The target is the ribonuclease P protein component from Chloroflexota.

Target sequence: MKRRFRLTRSTDFQRVRRIGKSYAHPFVVLIAAQNQLQQVRVGVVAGRAVGMAVQRNRAKRRLRACLDPLLPCLSPGWDMIFLARKPMDQAGFAEICDVVHLLLRRAGMLHDRT

Starting minibinder sequence: MTREEKEALAYEIIAQSDPEVGKEAVSNAVLSLLEYYPDASKEEAREIAEEVYEEFVDMGIEFEKENQ

Here is the predicted structure of the unmutated complex.
Amino acid sequence: MKRRFRLTRSTDFQRVRRIGKSYAHPFVVLIAAQNQLQQVRVGVVAGRAVGMAVQRNRAKRRLRACLDPLLPCLSPGWDMIFLARKPMDQAGFAEICDVVHLLLRRAGMLHDRT
Amino acid sequence: MTREEKEALAYEIIAQSDPEVGKEAVSNAVLSLLEYYPDASKEEAREIAEEVYEEFVDMGIEFEKENQ
């Protein structure tokens, strides 16, 4: 995932977590909050419930792969956190991407065809 | 009522809690789950709320590790 799209600072992460709106699915949770930068920034995390470091890293890689082609289509001015959940381990890649799309549409973050 | 719908309410409540209140967010989520979904048992509501709370705690820890 390109550096300009990455949410990396702890203070930004805590702000999004505190004030953001959550959109939940058994595989993935999206938390989205406005920023003042007219940029899209995305964080991807996996907790201990997903498993050991190998499982957590795999979950994050699969989410980032789903997100990479969508990044240009996301609404500017928003910070987003994607939390991988344990049941995602059993999901196929296409299923994960469908869920990412679904959550982004629920949040109003996707532009049609542009 | 599905477990997925109960989880969504718990996510909303716990995510918007001040991190400093800690496990009190779990108790608040349990009360809301029982109010909104009367068919939920106290044990189910607590299980869901605790699971969601732990995911948010772990999310913060793992984010700090990756970005230090």

All structures and outcomes here are computed predictions, not measurements, and real binding may differ.

The binder's Asn67, in helix 3, rests against the target's Thr8. Does an Asn67→Met design hold onto the target as well as the starting baseline? No, it is predicted to hold on less well. Its placement is too uncertain to show what methionine touches, so the contacts offer no explanation. Asn67 stays.

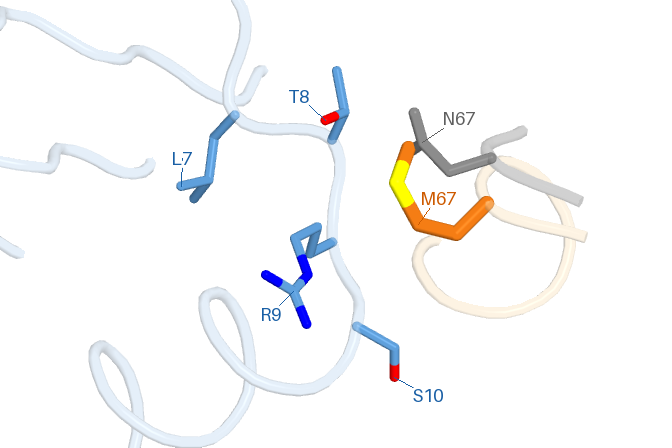
Asn67→Met near target Leu7, Thr8, Arg9 and Ser10, with the old side chain gray, the new one orange and target residues blue. Throughout, dashed lines are the polar contacts of just the one model drawn; the discussion ignores those that don't recur across predictions.

In helix 3, the binder's Phe63 nestles among target Leu7, Thr8, Arg9, Phe13 and Val45, while its Glu66 forms salt bridges with target Lys60 and Arg64. Does Phe63→Pro with Glu66→Arg help or hurt? The pair hurts predicted binding and is dropped. No reliable pose emerges. Proline may disturb the helix while removing an aromatic contact, and arginine may repel the basic surface, but these effects cannot be separated.

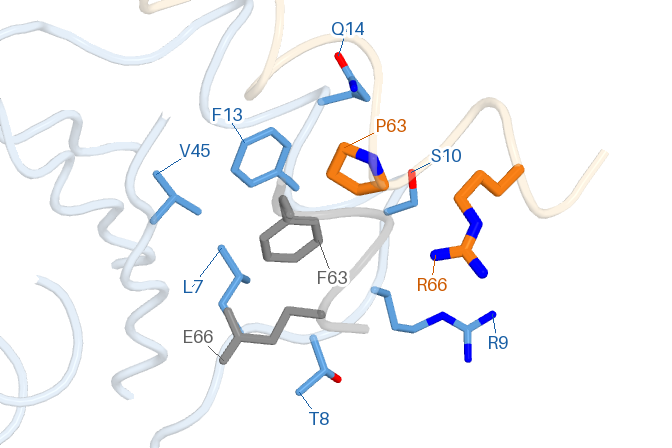
Phe63→Pro and Glu66→Arg, overlaid on the earlier pose, with target residues including Leu7, Phe13 and Val45.

The binder's Lys6, in helix 1, has no lasting contact with the target. Does Lys6→Leu weaken the interaction? No, the modelled interaction is essentially unaffected, although the design's pose is uncertain. That fits a position outside the interface, and the baseline keeps lysine.

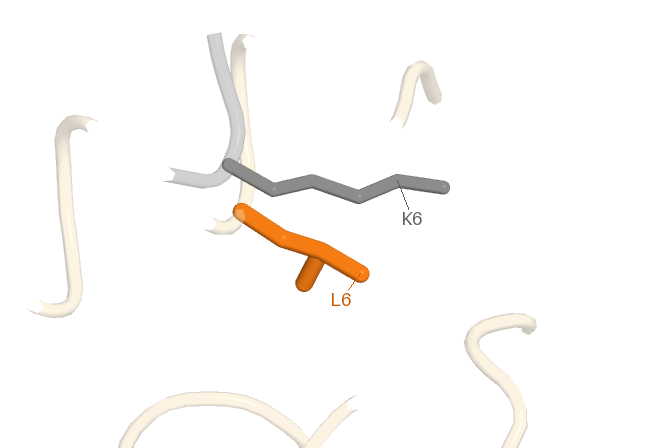
Lys6→Leu, with no target residue near enough to draw.

Also in helix 1, the binder's Ala8 grazes target Ala24, and its Ser17 has no regular partner. Does Ala8→Glu with Ser17→Phe make the association less stable? No, it is predicted to become far more stable, and this design becomes the baseline.

Glu8 lies against target Ser22, Tyr23 and Ala24, hydrogen-bonds to the Ala24 backbone and forms a salt bridge with target Arg106. Phe17 finds no steady partner. Binder Glu4, Tyr11 and Ala15 gain contacts with target Ala24, Ser22 and Arg18, respectively, while binder Phe56 leaves target Ile31. Glutamate's reach and charge plausibly explain the gain, though neither substitution is tested alone.

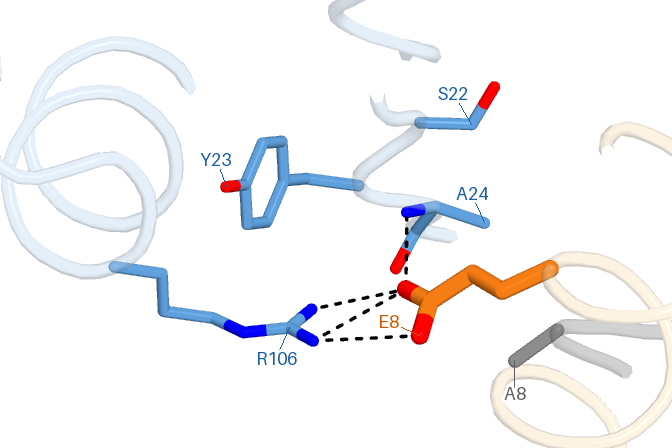
Ala8→Glu with target Ser22, Tyr23, Ala24 and Arg106.

The binder's Phe63 now sits against target Leu7, Thr8, Arg9 and Phe13. How is binding affected by Phe63→Leu? Very negatively, in the prediction, so phenylalanine stays. The design cannot be placed with confidence. Leucine is also hydrophobic and suits a helix, which suggests that this patch needs the size or flat shape of the ring.

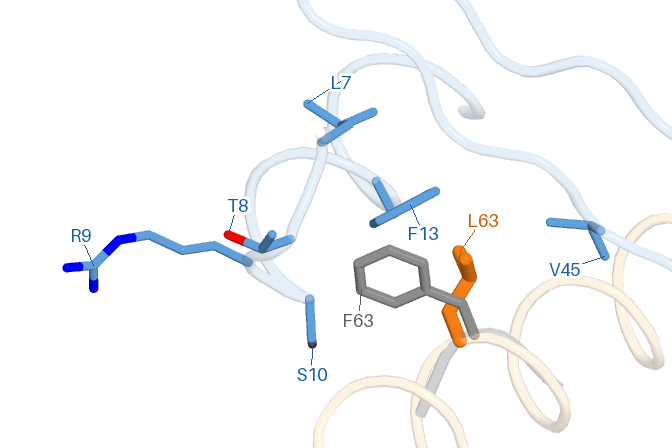
Phe63→Leu with target residues including Leu7, Arg9 and Phe13.

The binder's Thr2, in a loop, makes no consistent contact, while its Tyr11, in helix 1, leans on target Ser22 and Val29. Does Thr2→Leu with Tyr11→Glu give the target a stronger partner? No, a far weaker one is predicted, and both are discarded. There is no dependable pose. Replacing a ring with a charge beside the target's nonpolar Val29 may be costly, though Leu2 could also contribute.

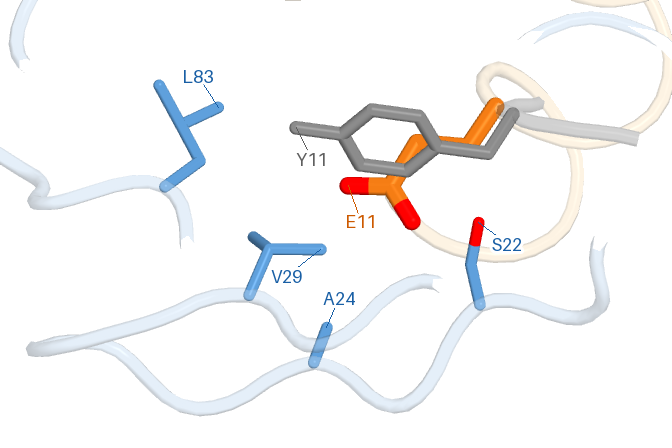
Tyr11→Glu with target Ser22, Ala24, Val29 and Leu83.

The binder's Gln16, in helix 1, has no steady partner, and its Ile61, in helix 3, just brushes target Arg48. With Gln16→Leu and Ile61→Arg, does the design hold on as well as before? Yes, it is predicted to hold on better, and both enter the baseline.

Leu16 remains unengaged, while Arg61 lies against target Arg48 despite their like charges. The pose shifts: in helix 2, the backbone of binder Ala25 hydrogen-bonds to target Ser22, and binder Ser32 meets target Ala24 and hydrogen-bonds to its backbone. In helix 1, binder Glu4 leaves target Ala24 and Pro26, and binder Glu7 loses its salt bridge to target Arg85. The gain may come from this new seating, but neither substitution can be credited alone.

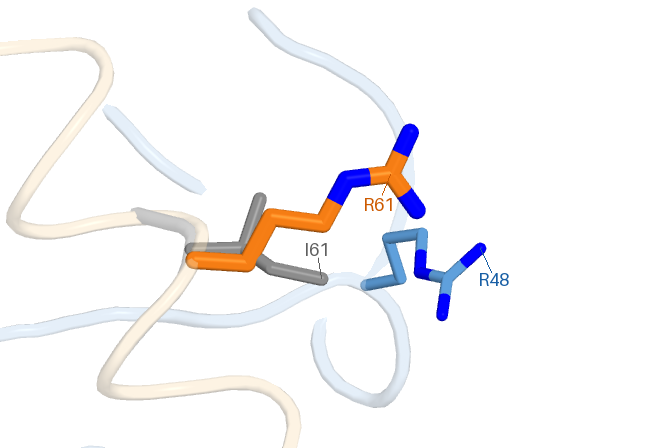
Ile61→Arg with target Arg48.

The binder's Glu62, in helix 3, touches target Gly47 and forms a salt bridge with target Arg56. Does Glu62→Leu help or hurt? It hurts predicted binding greatly and is not kept. Leucine still touches Gly47 but cannot pair with the arginine, which probably accounts for much of the loss. The binder also shifts, giving up its Ala25 and Ser32 contacts and regaining those of Glu4 and Glu7.

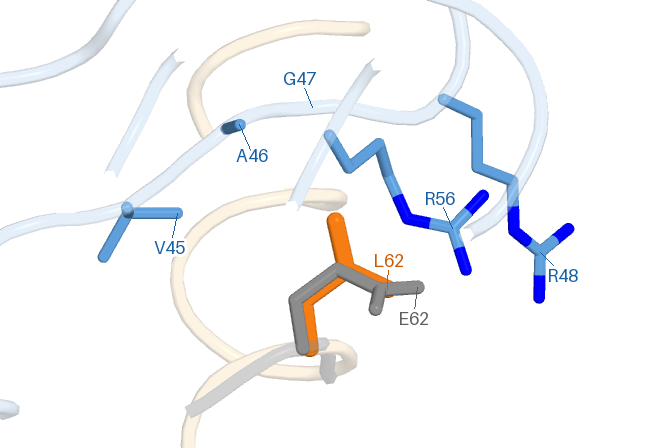
Glu62→Leu with target residues including Gly47 and Arg56.

The binder's Gly22, in a loop, lightly touches target Arg17 and Arg18. Does Gly22→Tyr weaken the interaction? Yes, the computed interaction weakens, so glycine stays. Tyrosine makes no lasting contact, and the pose moves: binder Ala25 and Ser32 let go while binder Glu4 meets target Ala24, His25 and Pro26. The loop may need glycine's small size or flexibility to approach the target.

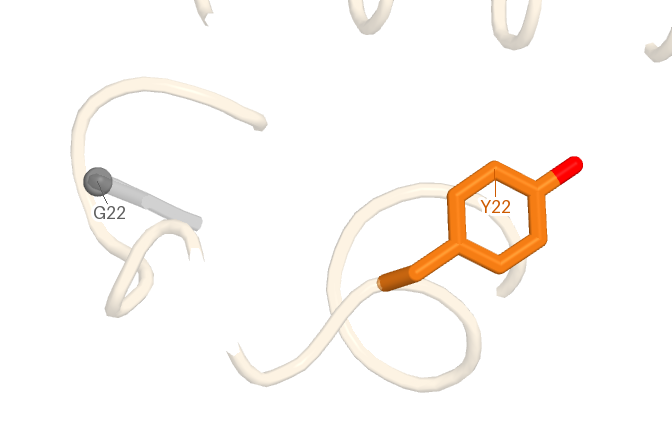
Gly22→Tyr, with the old binder overlaid on the new pose and no target residue near enough to draw.

The binder's Val52, in helix 3, only skims target Arg85. Does Val52→Met make the association less stable? Yes, it is expected to be less stable, and valine is retained. Methionine also only skims Arg85, while the binder again trades its Ala25 and Ser32 contacts for those of Glu4 and Glu7. The local contacts do not explain this shift.

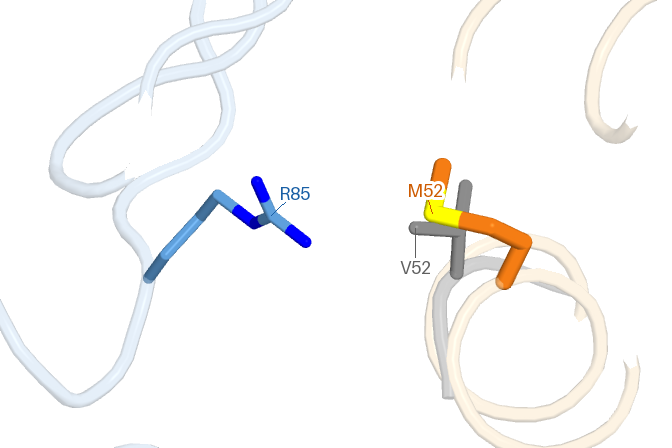
Val52→Met with target Arg85.

The binder's Ala25 hydrogen-bonds through its backbone to target Ser22, and its Phe63 fits against target Leu7, Thr8, Arg9, Ser10 and Phe13. How is binding affected by Ala25→Ser with Phe63→Tyr? Predicted binding suffers greatly, and the baseline stands. No trustworthy pose results. Tyrosine's hydroxyl may be hard to accommodate in a site that suits phenylalanine, consistent with the proline and leucine designs, but Ser25 may share the blame.

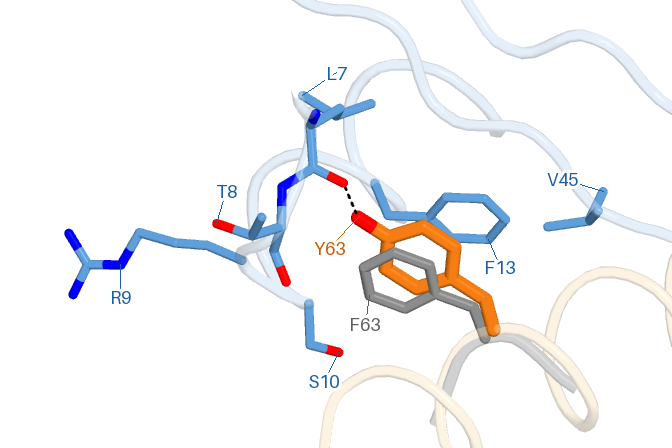
Phe63→Tyr with target residues including Leu7, Ser10 and Phe13.

The binder's Glu55, within helix 3, forms a salt bridge with target Arg85. Does Glu55→Pro give the target a stronger partner? No, the prediction is a far weaker one, and glutamate stays. The pose is unresolved. Proline removes the charge and lacks the backbone hydrogen needed for helical bonding, so it may also distort the helix that carries much of the interface.

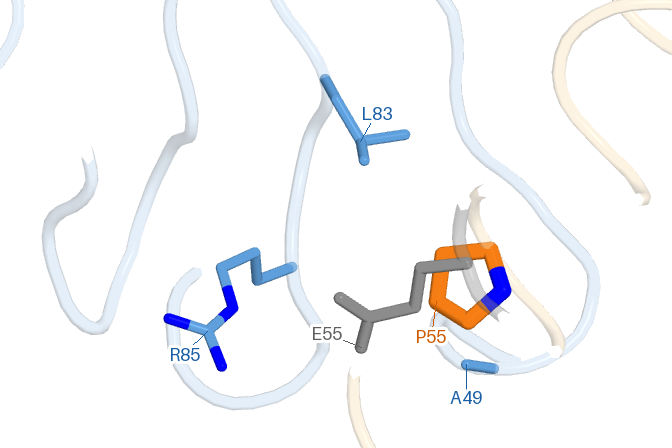
Glu55→Pro with target Ala49, Leu83 and Arg85.

The binder's Asp58, in helix 3, lies against target Arg48, pairing with its charge and hydrogen-bonding to its backbone. Does an Asp58→Tyr design hold on as well as the baseline? No, it is predicted to hold on far less well and is set aside. It has no reliable placement. A bulky neutral ring probably cannot reproduce the short carboxylate's grip on both side chain and backbone.

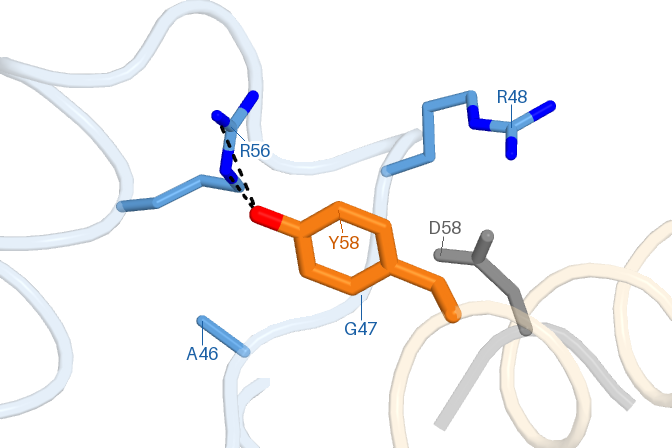
Asp58→Tyr with target Ala46, Gly47, Arg48 and Arg56.

The binder's Ser32, in helix 2, touches target Ala24 and hydrogen-bonds to its backbone. Does Ser32→Trp help or hurt? It hurts modelled binding badly, so serine remains. Tryptophan finds no steady contact, and the binder shifts: its Ala25 loses target Ser22, its Leu33 leaves target His25 and Pro26, and its Glu4 and Glu7 contacts return. A small hydrogen-bonding side chain probably lets helix 2 sit close to this target strand.

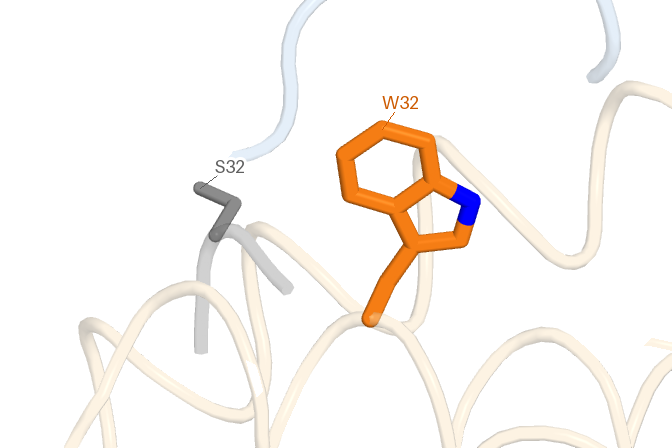
Ser32→Trp, with the old binder overlaid on the new pose and no target residue within drawing range.

The binder's Ala45, in helix 3, makes no regular contact with the target. Does Ala45→Lys weaken the interaction? No, the interaction is predicted to tighten, and Lys45 joins the baseline. Lysine has no steady target partner either, but binder Glu20 gains a salt bridge with target Arg18, and binder Val21 settles against target Arg17. The effect appears indirect, and the contacts do not reveal how it arises.

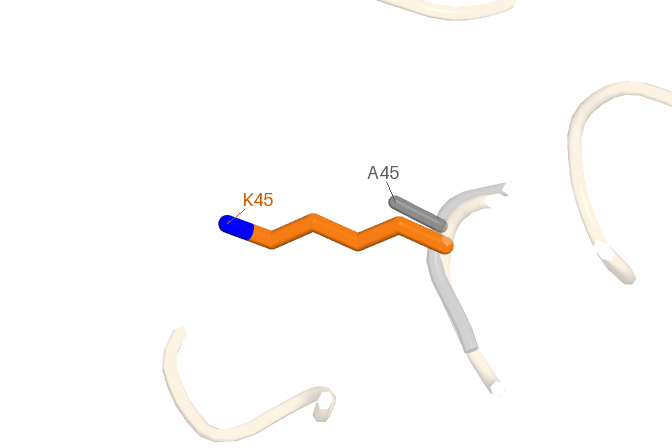
Ala45→Lys, with no target residue close enough to show.

The binder's Ser32 still bonds to the backbone of target Ala24, and its Glu66 rests on target Lys60, forming salt bridges with that residue and target Arg64. Does Ser32→Met with Glu66→Tyr make the association less stable? Yes, predicted stability falls, and neither is kept.

Met32 touches target Tyr23 and Ala24 without the hydrogen bond, and Tyr66 has no lasting contact. Binder Leu33 reaches target Ala24, but the binder's new Glu20 and Val21 contacts disappear. The lost polar interactions likely outweigh the added packing, though each substitution's share is unknown.

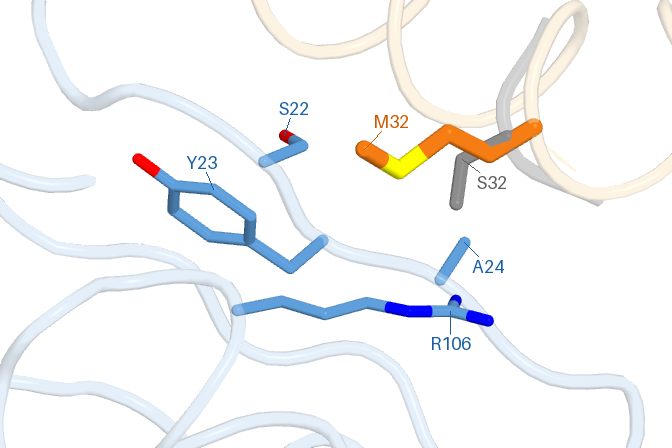
Ser32→Met with target Ser22, Tyr23, Ala24 and Arg106.

The binder's Ala10 and Ile14, in helix 1, both lack steady target contacts. Does Ala10→Tyr with Ile14→Tyr give the target a stronger partner? No, a roughly equivalent one is predicted, so the baseline is unchanged. Neither tyrosine engages the target, which probably explains the indifference, although binder Glu20 loses its salt bridge to target Arg18.

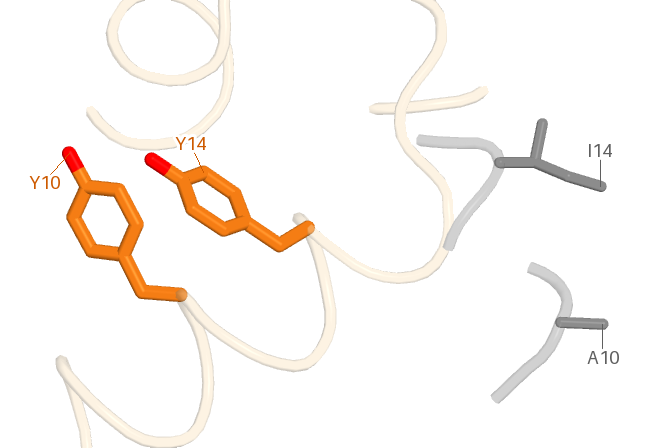
Ala10→Tyr and Ile14→Tyr, with the old binder overlaid on the new pose and no target residue near enough to draw.

The best design overall carries Ala8→Glu, Gln16→Leu, Ser17→Phe, Ala45→Lys and Ile61→Arg. It is predicted to bind far better than the starting design, with a confidently modelled interface.

Final sequence: MTREEKEELAYEIIALFDPEVGKEAVSNAVLSLLEYYPDASKEEKREIAEEVYEEFVDMGREFEKENQ

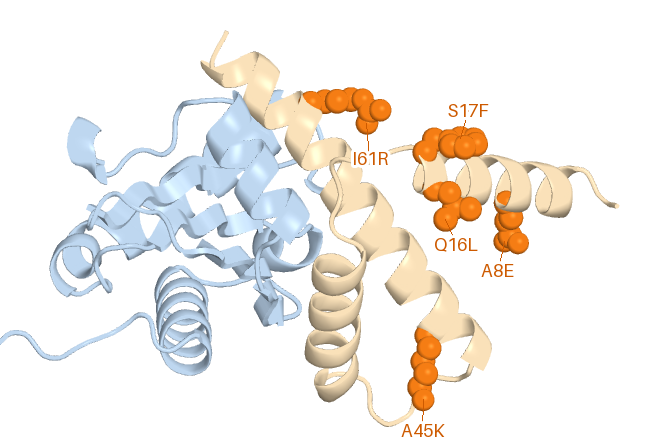
The final complex, with the target pale blue, the binder pale orange and side chains that differ from the start as orange spheres.

The predictions favor a binder whose helix 3 offers acidic side chains to this basic target: Glu51 and Glu55 for target Arg85, Asp58 for target Arg48, Glu62 for target Arg56, and Glu66 for target Lys60 and Arg64. Hydrophobic residues lie between them. Binder Phe56 meets target Val29 and Ile31, and binder Met59 meets target Phe13, Arg17, Ile31 and Leu83, though neither is varied here. At binder position 63, phenylalanine is favored against the target's Leu7 to Ser10 stretch and Phe13.

They also favor small residues where the binder approaches closely: Gly22 at target Arg17, and Ala25 and Ser32 hydrogen-bonding to the target's strand at Ser22 and Ala24. Binder Leu33, Tyr36 and Tyr37 gather around target Pro26, and binder Glu20 and Glu35 pair with target Arg18 and Arg106, respectively. Binder Glu8 accompanies a large early gain, but helix 1 is absent from the final interface.

The predictions argue against removing the paired acids, putting proline in helix 3, replacing Phe63, or adding bulk at binder positions 22, 32 and 52. Above all, they favor keeping helix 3's salt bridges and aromatic packing intact while helix 2 stays seated on the target's strand.